Designing a minibinder against an ArsR-type helix-turn-helix protein

The target is an HTH arsR-type domain-containing protein from an unclassified Solirubrobacterales bacterium, possibly one domain of it. The site spans helices and adjoining strands and loops, mixing aromatic and charged side chains.

Target sequence: MTTATAETTTTAGNRFSEQTVESLAAVLHVLADPTRIRLIETLERRGSSTVSALTACLPISQQSVSHQLGVLRGAGMVTRRREGSWVHYELADWTGPWLLHQLADGLAGDTGPTS

Starting binder, 86 residues: DFLEEVKRRYKGRSSRILYLQVSAVAERYPNASYRQKAKAVVTRIAFEYPGNEEIKELKERSKRAETEEEIDKIFERLLDVLERLE

The two are predicted to dock like this:
Amino acid sequence: MTTATAETTTTAGNRFSEQTVESLAAVLHVLADPTRIRLIETLERRGSSTVSALTACLPISQQSVSHQLGVLRGAGMVTRRREGSWVHYELADWTGPWLLHQLADGLAGDTGPTS
Amino acid sequence: DFLEEVKRRYKGRSSRILYLQVSAVAERYPNASYRQKAKAVVTRIAFEYPGNEEIKELKERSKRAETEEEIDKIFERLLDVLERLE
């Protein structure tokens, strides 16, 4: 039974629940890949796109694009839509684009939180 | 264009936060479809109200919205919530 412990902060001073920590780590793990960042960026600009069109924008194989879209889809960041005989991918969750832009802006002006 | 379309669809409804985000999304994502821009707006508003469970639910629903009708339902509900907060 997991319901009671998932909703509350611990008495150990933790700000995030264990469920929140796991969710944060999962999101960051998915975003920590240059190909997936490029796919998110490309979908952000193009809206929806096929695997072949995305492959044309990137210096990687169609097999690799298809695989990385599967990872993004499993994470809930993209969806597939069938239109006739074509499958299109598009962003489902705009959290990723938002985070990437916040991080990029911070890095561009970067003195670093620890430097 | 996106801003004018939202104004037309929700004439008589008013929310400063909604229209600020609509304007920002229109500028930032000019090539996204109406539905995609609307999803971006919902996400940005969810970040403005991180403790609001109704808005969080609307963000989750927006991820699965495939039609403009589904988006319209989400925006109507979102406006109801925002008008109470403002």

All structures and outcomes here come from computational prediction, not from an assay. Each variant is made from, and compared with, the best design so far, called the working design. Replacements are always in the binder, and the residues they touch are the target's.

The first variant combines Arg28Tyr, Tyr29Lys, Lys63Glu and Glu66Met. Arg28 hydrogen-bonds to target His101, Tyr29 rests against Glu44 and Trp94, Lys63 pairs with Asp93, and Glu66 grazes Arg81. There is reason to expect weaker binding, and the starting design stays. No reliable pose emerges; losing an aromatic contact and placing an acid near Asp93 may both hurt.

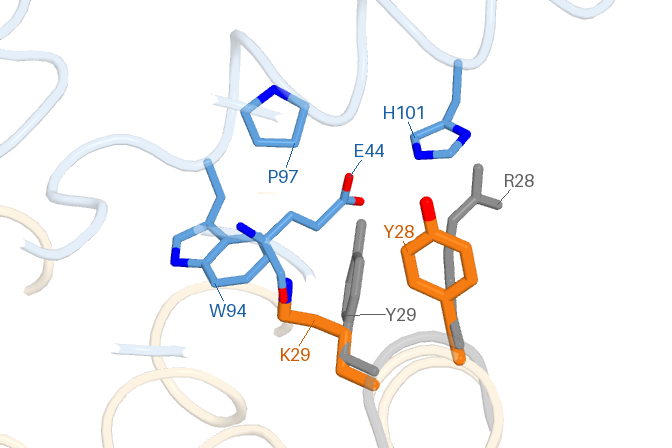
Tyr29Lys and Arg28Tyr laid onto the earlier pose, with old side chains gray, new ones orange, and target Glu44, Trp94, Pro97 and His101 blue. These views use one predicted model apiece and draw its polar contacts as dashes; the text goes by what most predictions agree on, which may be fewer bonds.

Tyr29Trp enlarges the loop residue on target Glu44 and Trp94, while Arg44Lys changes a helix 3 residue with no steady partner. The predicted outcome is a large improvement in engagement, and this becomes the working design. Trp29 hydrogen-bonds to Glu44 and also reaches Pro97 and Trp98, while binder Lys44 and Val25 settle against Trp98. Fuller enclosure of the target's tryptophans probably explains the gain.

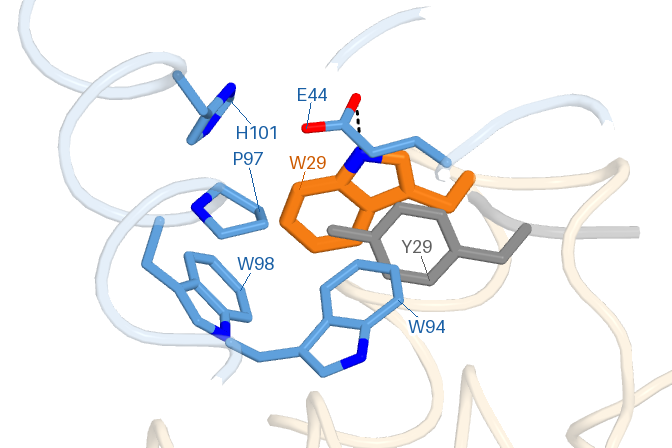
Tyr29Trp beside target Glu44, Trp94, Pro97 and Trp98.

Next come Arg35Gln, Lys39Glu, Ala40Gly and Lys59Asp. Arg35 and Lys39 form salt bridges with target Glu90, Ala40 sits on Trp94, and Lys59 pairs with Asp93. With these replacements, the complex is predicted to be far less stable. Its geometry is uncertain, but the new acids probably repel the target's, and glycine may loosen helix 3.

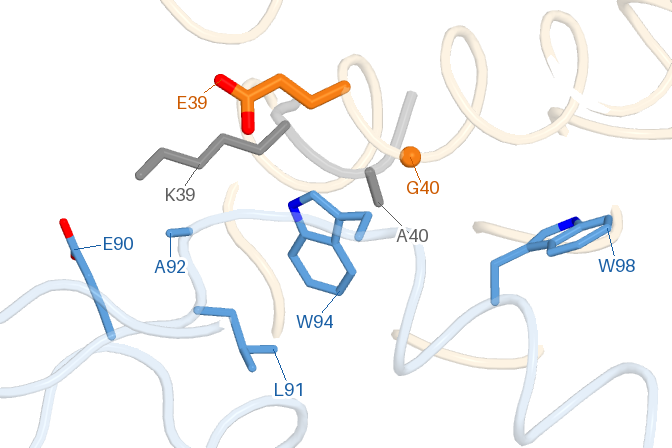
Lys39Glu and Ala40Gly near target Glu90, Trp94 and Trp98.

Arg28Ser and Lys39Phe replace a partner of target His101 and Asp105, and a partner of Glu90 and Trp94. Predicted affinity is greatly diminished versus the working design. The binder finds no dependable placement, plausibly because neither newcomer can form a salt bridge.

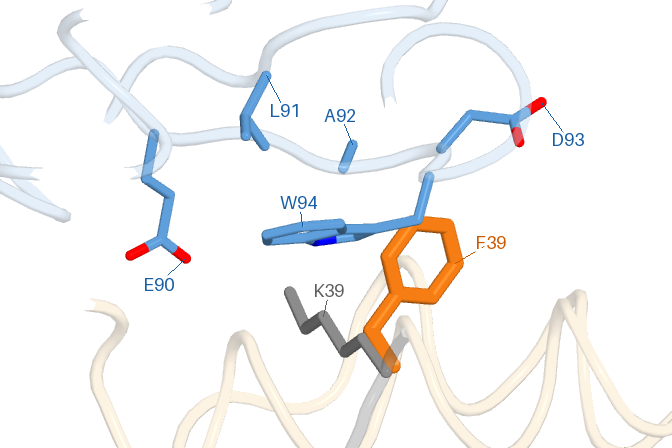
Lys39Phe laid onto the earlier pose, near target Glu90, Asp93 and Trp94.

Trp29Tyr and Lys44Phe alter two residues touching target Trp98. For this variant, computed affinity declines. Phe44 meets Trp94 and Trp98, but Tyr29 gives up Pro97, Trp98 and the hydrogen bond to Glu44. A ring at binder position 44 apparently cannot make up for the lost indole.

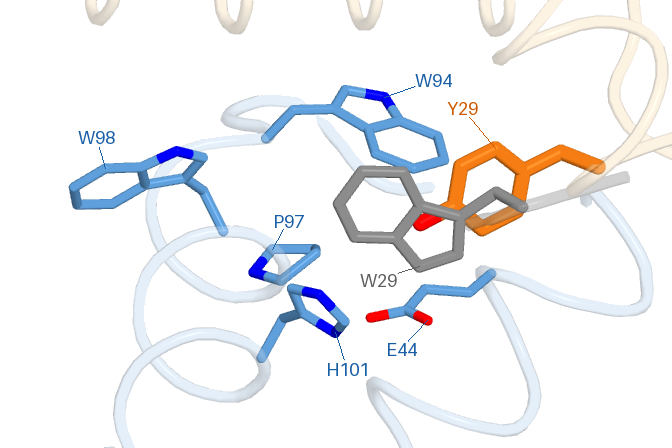
Trp29Tyr beside target Glu44, Trp94, Pro97 and Trp98.

Val25Leu and Arg28Glu fall in helix 2, where Val25 touches target Trp98 and Arg28 engages His101 and Asp105. Taken together, they appear to strongly disfavor modelled binding. No pose is trustworthy, though repulsion from Asp105 and crowding at Trp98 are plausible causes.

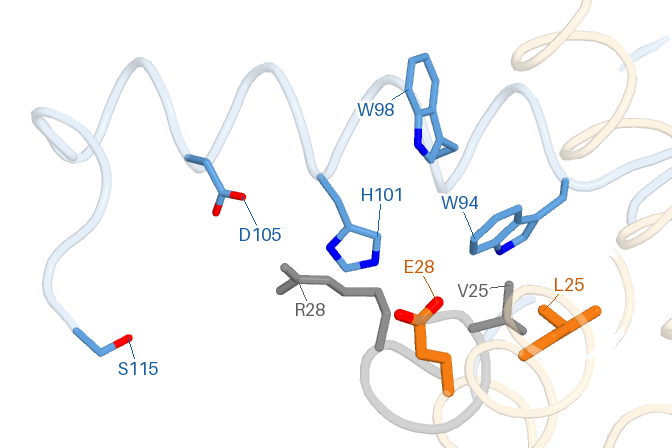
Arg28Glu and Val25Leu near target Trp98, His101 and Asp105.

Ala32Gln changes a loop residue that grazes target Glu44, and Thr43Ser trims a helix 3 residue lying on Trp94 and Trp98. There is reason to expect stronger binding, and both are carried forward. Gln32 hydrogen-bonds to the backbone of target Leu43 and Glu44, and Ser43 to that of Trp94. Glutamine's reach and serine's unbranched hydroxyl may each help.

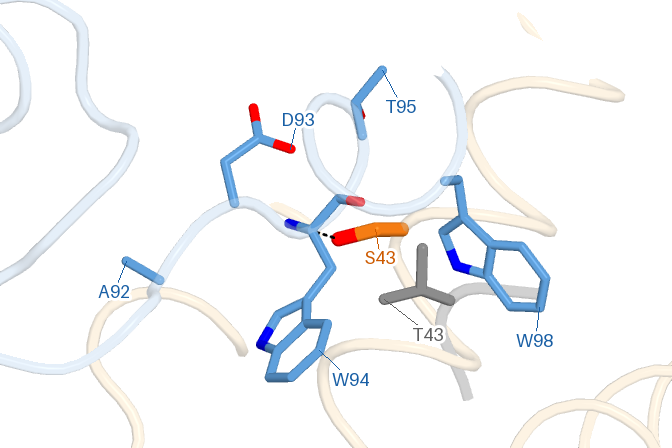
Thr43Ser beside target Asp93, Trp94 and Trp98.

Tyr19Arg, Trp29Tyr, Gln32Val and Asp72Lys follow. Of the old residues, only Trp29 and Gln32 make steady contact, both around target Glu44 and Trp94. The predicted outcome for engagement is a loss. Tyr29 misses Pro97 and Val32 cannot make glutamine's hydrogen bonds, so this loop is the likely source.

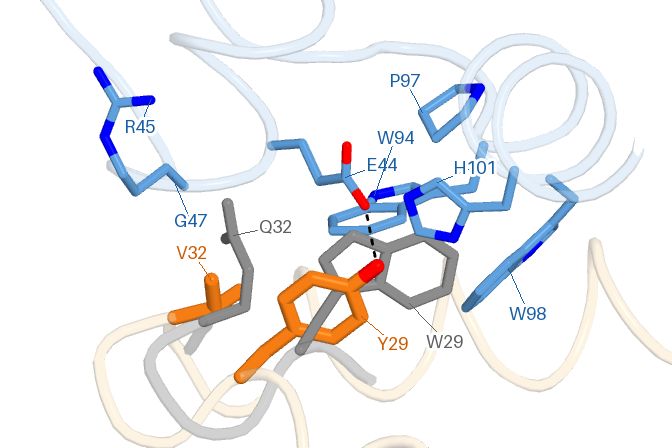
Trp29Tyr and Gln32Val near target Glu44, Trp94 and Pro97.

Val25Leu enlarges the residue on target Trp98, and Glu66Gln neutralizes a loop residue skimming Arg81. If the binder acquires both, the complex is expected to be much less stable. Leu25 still meets Trp98, but binder Trp29 leaves Pro97 and binder Gln36 no longer lies against Trp94. The extra bulk may shift the binder.

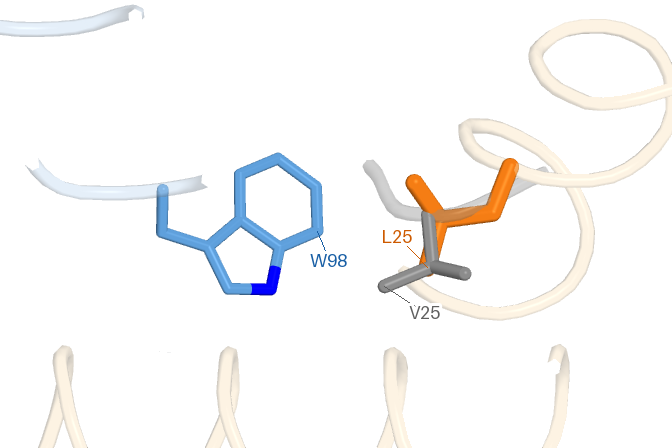
Val25Leu beside target Trp98.

The next variant carries Glu4Asp, Leu20Glu, Phe47Leu and Pro50Leu. Glu4 and Leu20 lack steady partners, Phe47 touches target Leu24, and Pro50 touches Thr20. Predicted affinity improves over the working design, and all four are kept. Leu47 lies against Thr95 and Leu99, while Leu50 spreads across Phe16, Thr20 and Leu24. The leucines probably fit this largely nonpolar patch better, though neither is tested alone.

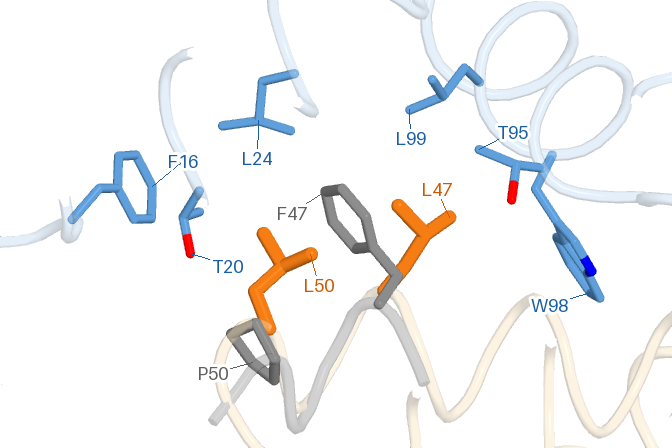
Phe47Leu and Pro50Leu with target Phe16, Thr20, Leu24, Thr95 and Leu99.

Glu53Asn and Glu66Asp shorten residues that only brush target Gln19 and Arg81. Computed affinity holds about steady, and neither is kept. Asp66 forms a salt bridge with Arg81, but a peripheral ion pair may add little in competition with water.

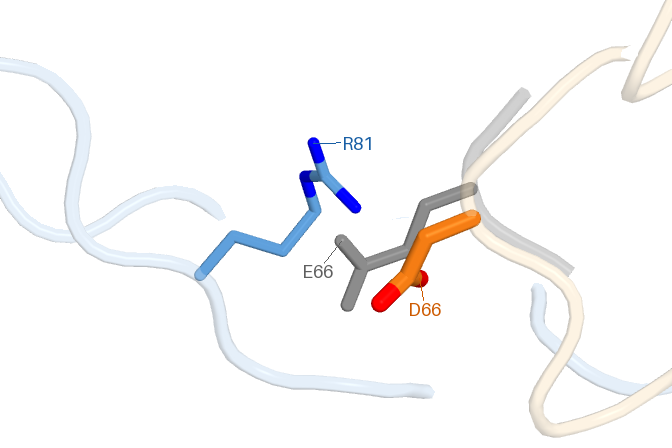
Glu66Asp beside target Arg81.

Ala40Met enlarges a helix 3 residue pressed against target Trp94, and Gly51Asn changes a loop residue grazing Thr20. Together they appear to sharply disfavor predicted binding. Asn51 hydrogen-bonds to Thr20 and the backbone of Arg15 and Ser17, yet binder Trp29, Gln32 and Gln36 all lose packing. Met40, still on Trp94, may wedge the surfaces apart.

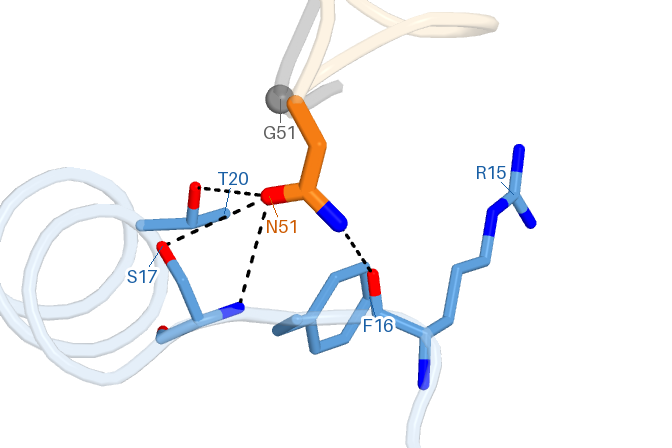
Gly51Asn near target Arg15, Ser17 and Thr20.

Ser23Glu, Trp29Phe, Gln32Phe and Lys56Ala arrive together. Trp29 and Gln32 hydrogen-bond to target Glu44, Lys56 skims Gln19, and Ser23 has no steady partner. There is reason to expect far weaker binding. Both phenylalanines touch Glu44 and Trp94 but cannot supply those hydrogen bonds, suggesting that this loop needs polar groups as well as bulk.

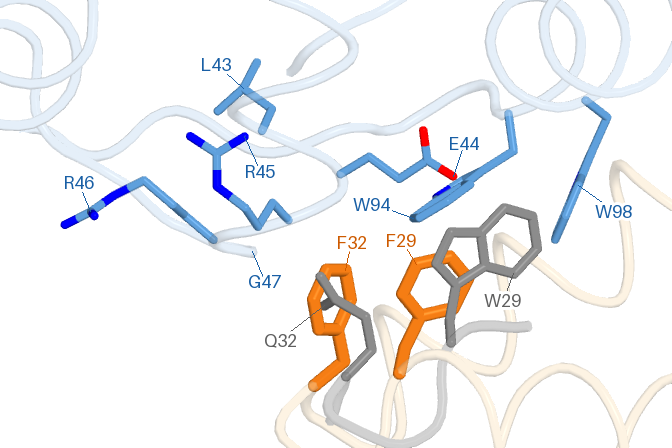
Gln32Phe and Trp29Phe near target Glu44, Gly47, Trp94 and Trp98.

Lys44Glu and Leu50Phe replace the lysine on target Trp98 and the leucine on Phe16, Thr20 and Leu24. The modelled outcome is a large loss of engagement. Binder Glu44 hardly reaches Trp98, and Phe50 retains only Thr20. A shorter, acidic chain probably suits the indole poorly, and a rigid ring may not fit where leucine does.

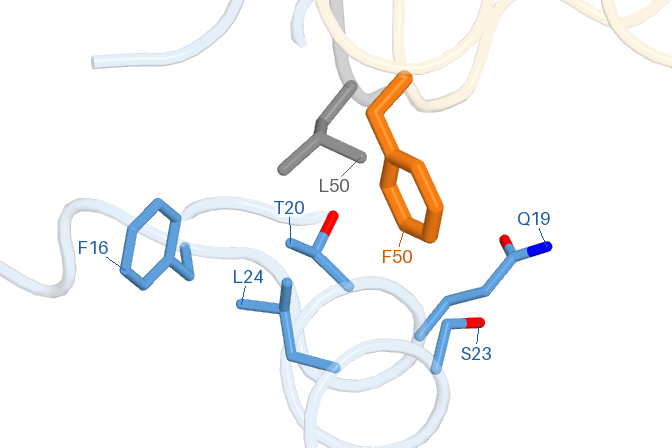
Leu50Phe beside target Phe16, Thr20 and Leu24.

Gly51Lys changes the glycine near target Thr20, and Arg64Gln a helix 4 residue without steady contact. Predicted affinity is roughly retained, and the working design stands. Lys51 only brushes Arg15 and Gln64 stays clear, consistent with both lying outside the main interface.

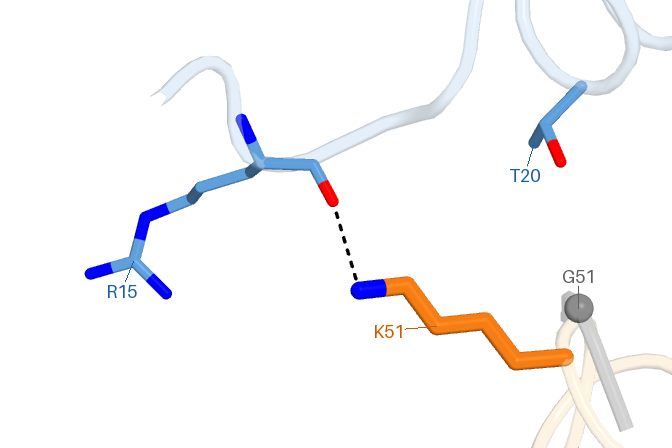
Gly51Lys near target Arg15 and Thr20.

Another variant joins Ser43Gln, Leu47Ala, Gly51Ala and Glu66Arg. Ser43 hydrogen-bonds to target Asp93 and Trp94, Leu47 covers Thr95 and Leu99, and the others graze Thr20 and Arg81. With these replacements, the complex is predicted to be far less stable. Gln43 bonds to the backbone of Ala92 and Trp94 but loses the Asp93 bond, both alanines lack steady contact, and Arg66 faces Arg81. Lost packing and charge repulsion may both contribute.

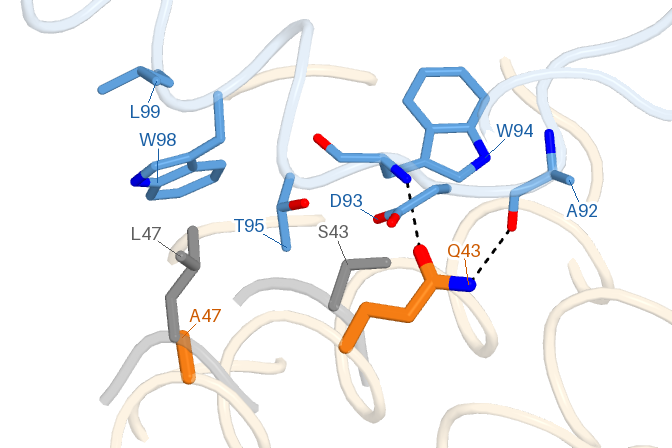
Ser43Gln and Leu47Ala with target Asp93, Trp94, Thr95 and Leu99.

Gln32Phe and Ser43Thr replace residues that hydrogen-bond to the target backbone at Glu44 and Trp94. For this variant, computed affinity declines steeply. Phe32 touches Glu44, Gly47 and Trp94, and Thr43 touches Trp94, Thr95 and Trp98, but the hydrogen bonds vanish. Threonine's methyl group may misorient its hydroxyl, and packing seems a poor substitute.

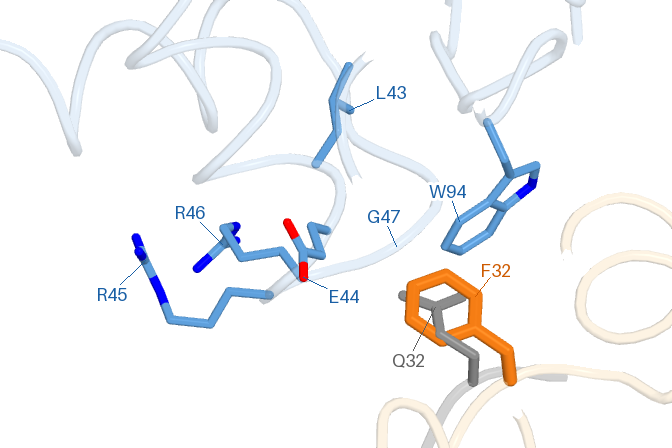
Gln32Phe beside target Glu44, Gly47 and Trp94.

The best design carries Glu4Asp, Leu20Glu, Tyr29Trp, Ala32Gln, Thr43Ser, Arg44Lys, Phe47Leu and Pro50Leu. It is predicted to bind far better than the start, with a confidently modelled interface.

Final sequence: DFLDEVKRRYKGRSSRILYEQVSAVAERWPNQSYRQKAKAVVSKIALEYLGNEEIKELKERSKRAETEEEIDKIFERLLDVLERLE

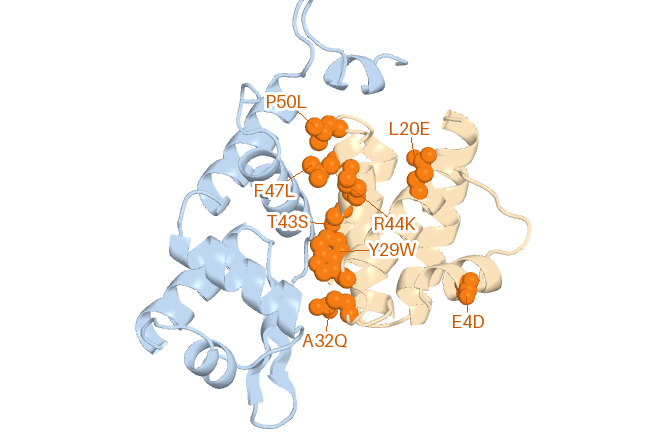
The final complex, with the target pale blue, the binder pale orange, and side chains that differ from the start as orange spheres.

The predictions favor a binder that closely surrounds target Trp94 and Trp98, although every replacement comes with others, so individual roles remain inferences. On the binder, they favor tryptophan at 29 for broad packing and a hydrogen bond, compact valine at 25 and alanine at 40, and lysine at 44. Glutamine at 32 and serine at 43 bond to the target backbone, as does the unchanged Gln36, while leucines at 47 and 50 cover the neighboring nonpolar patch. Binder Arg28 engages target His101, and Arg35, Lys59 and Lys63 complement target Glu90 and Asp93.

The predictions argue against extra bulk at binder positions 25 and 40, smaller rings at 29, nonpolar residues at 32, and acids facing the target's acids. New polar contacts at the rim appear to matter less than a snug fit around the two tryptophans.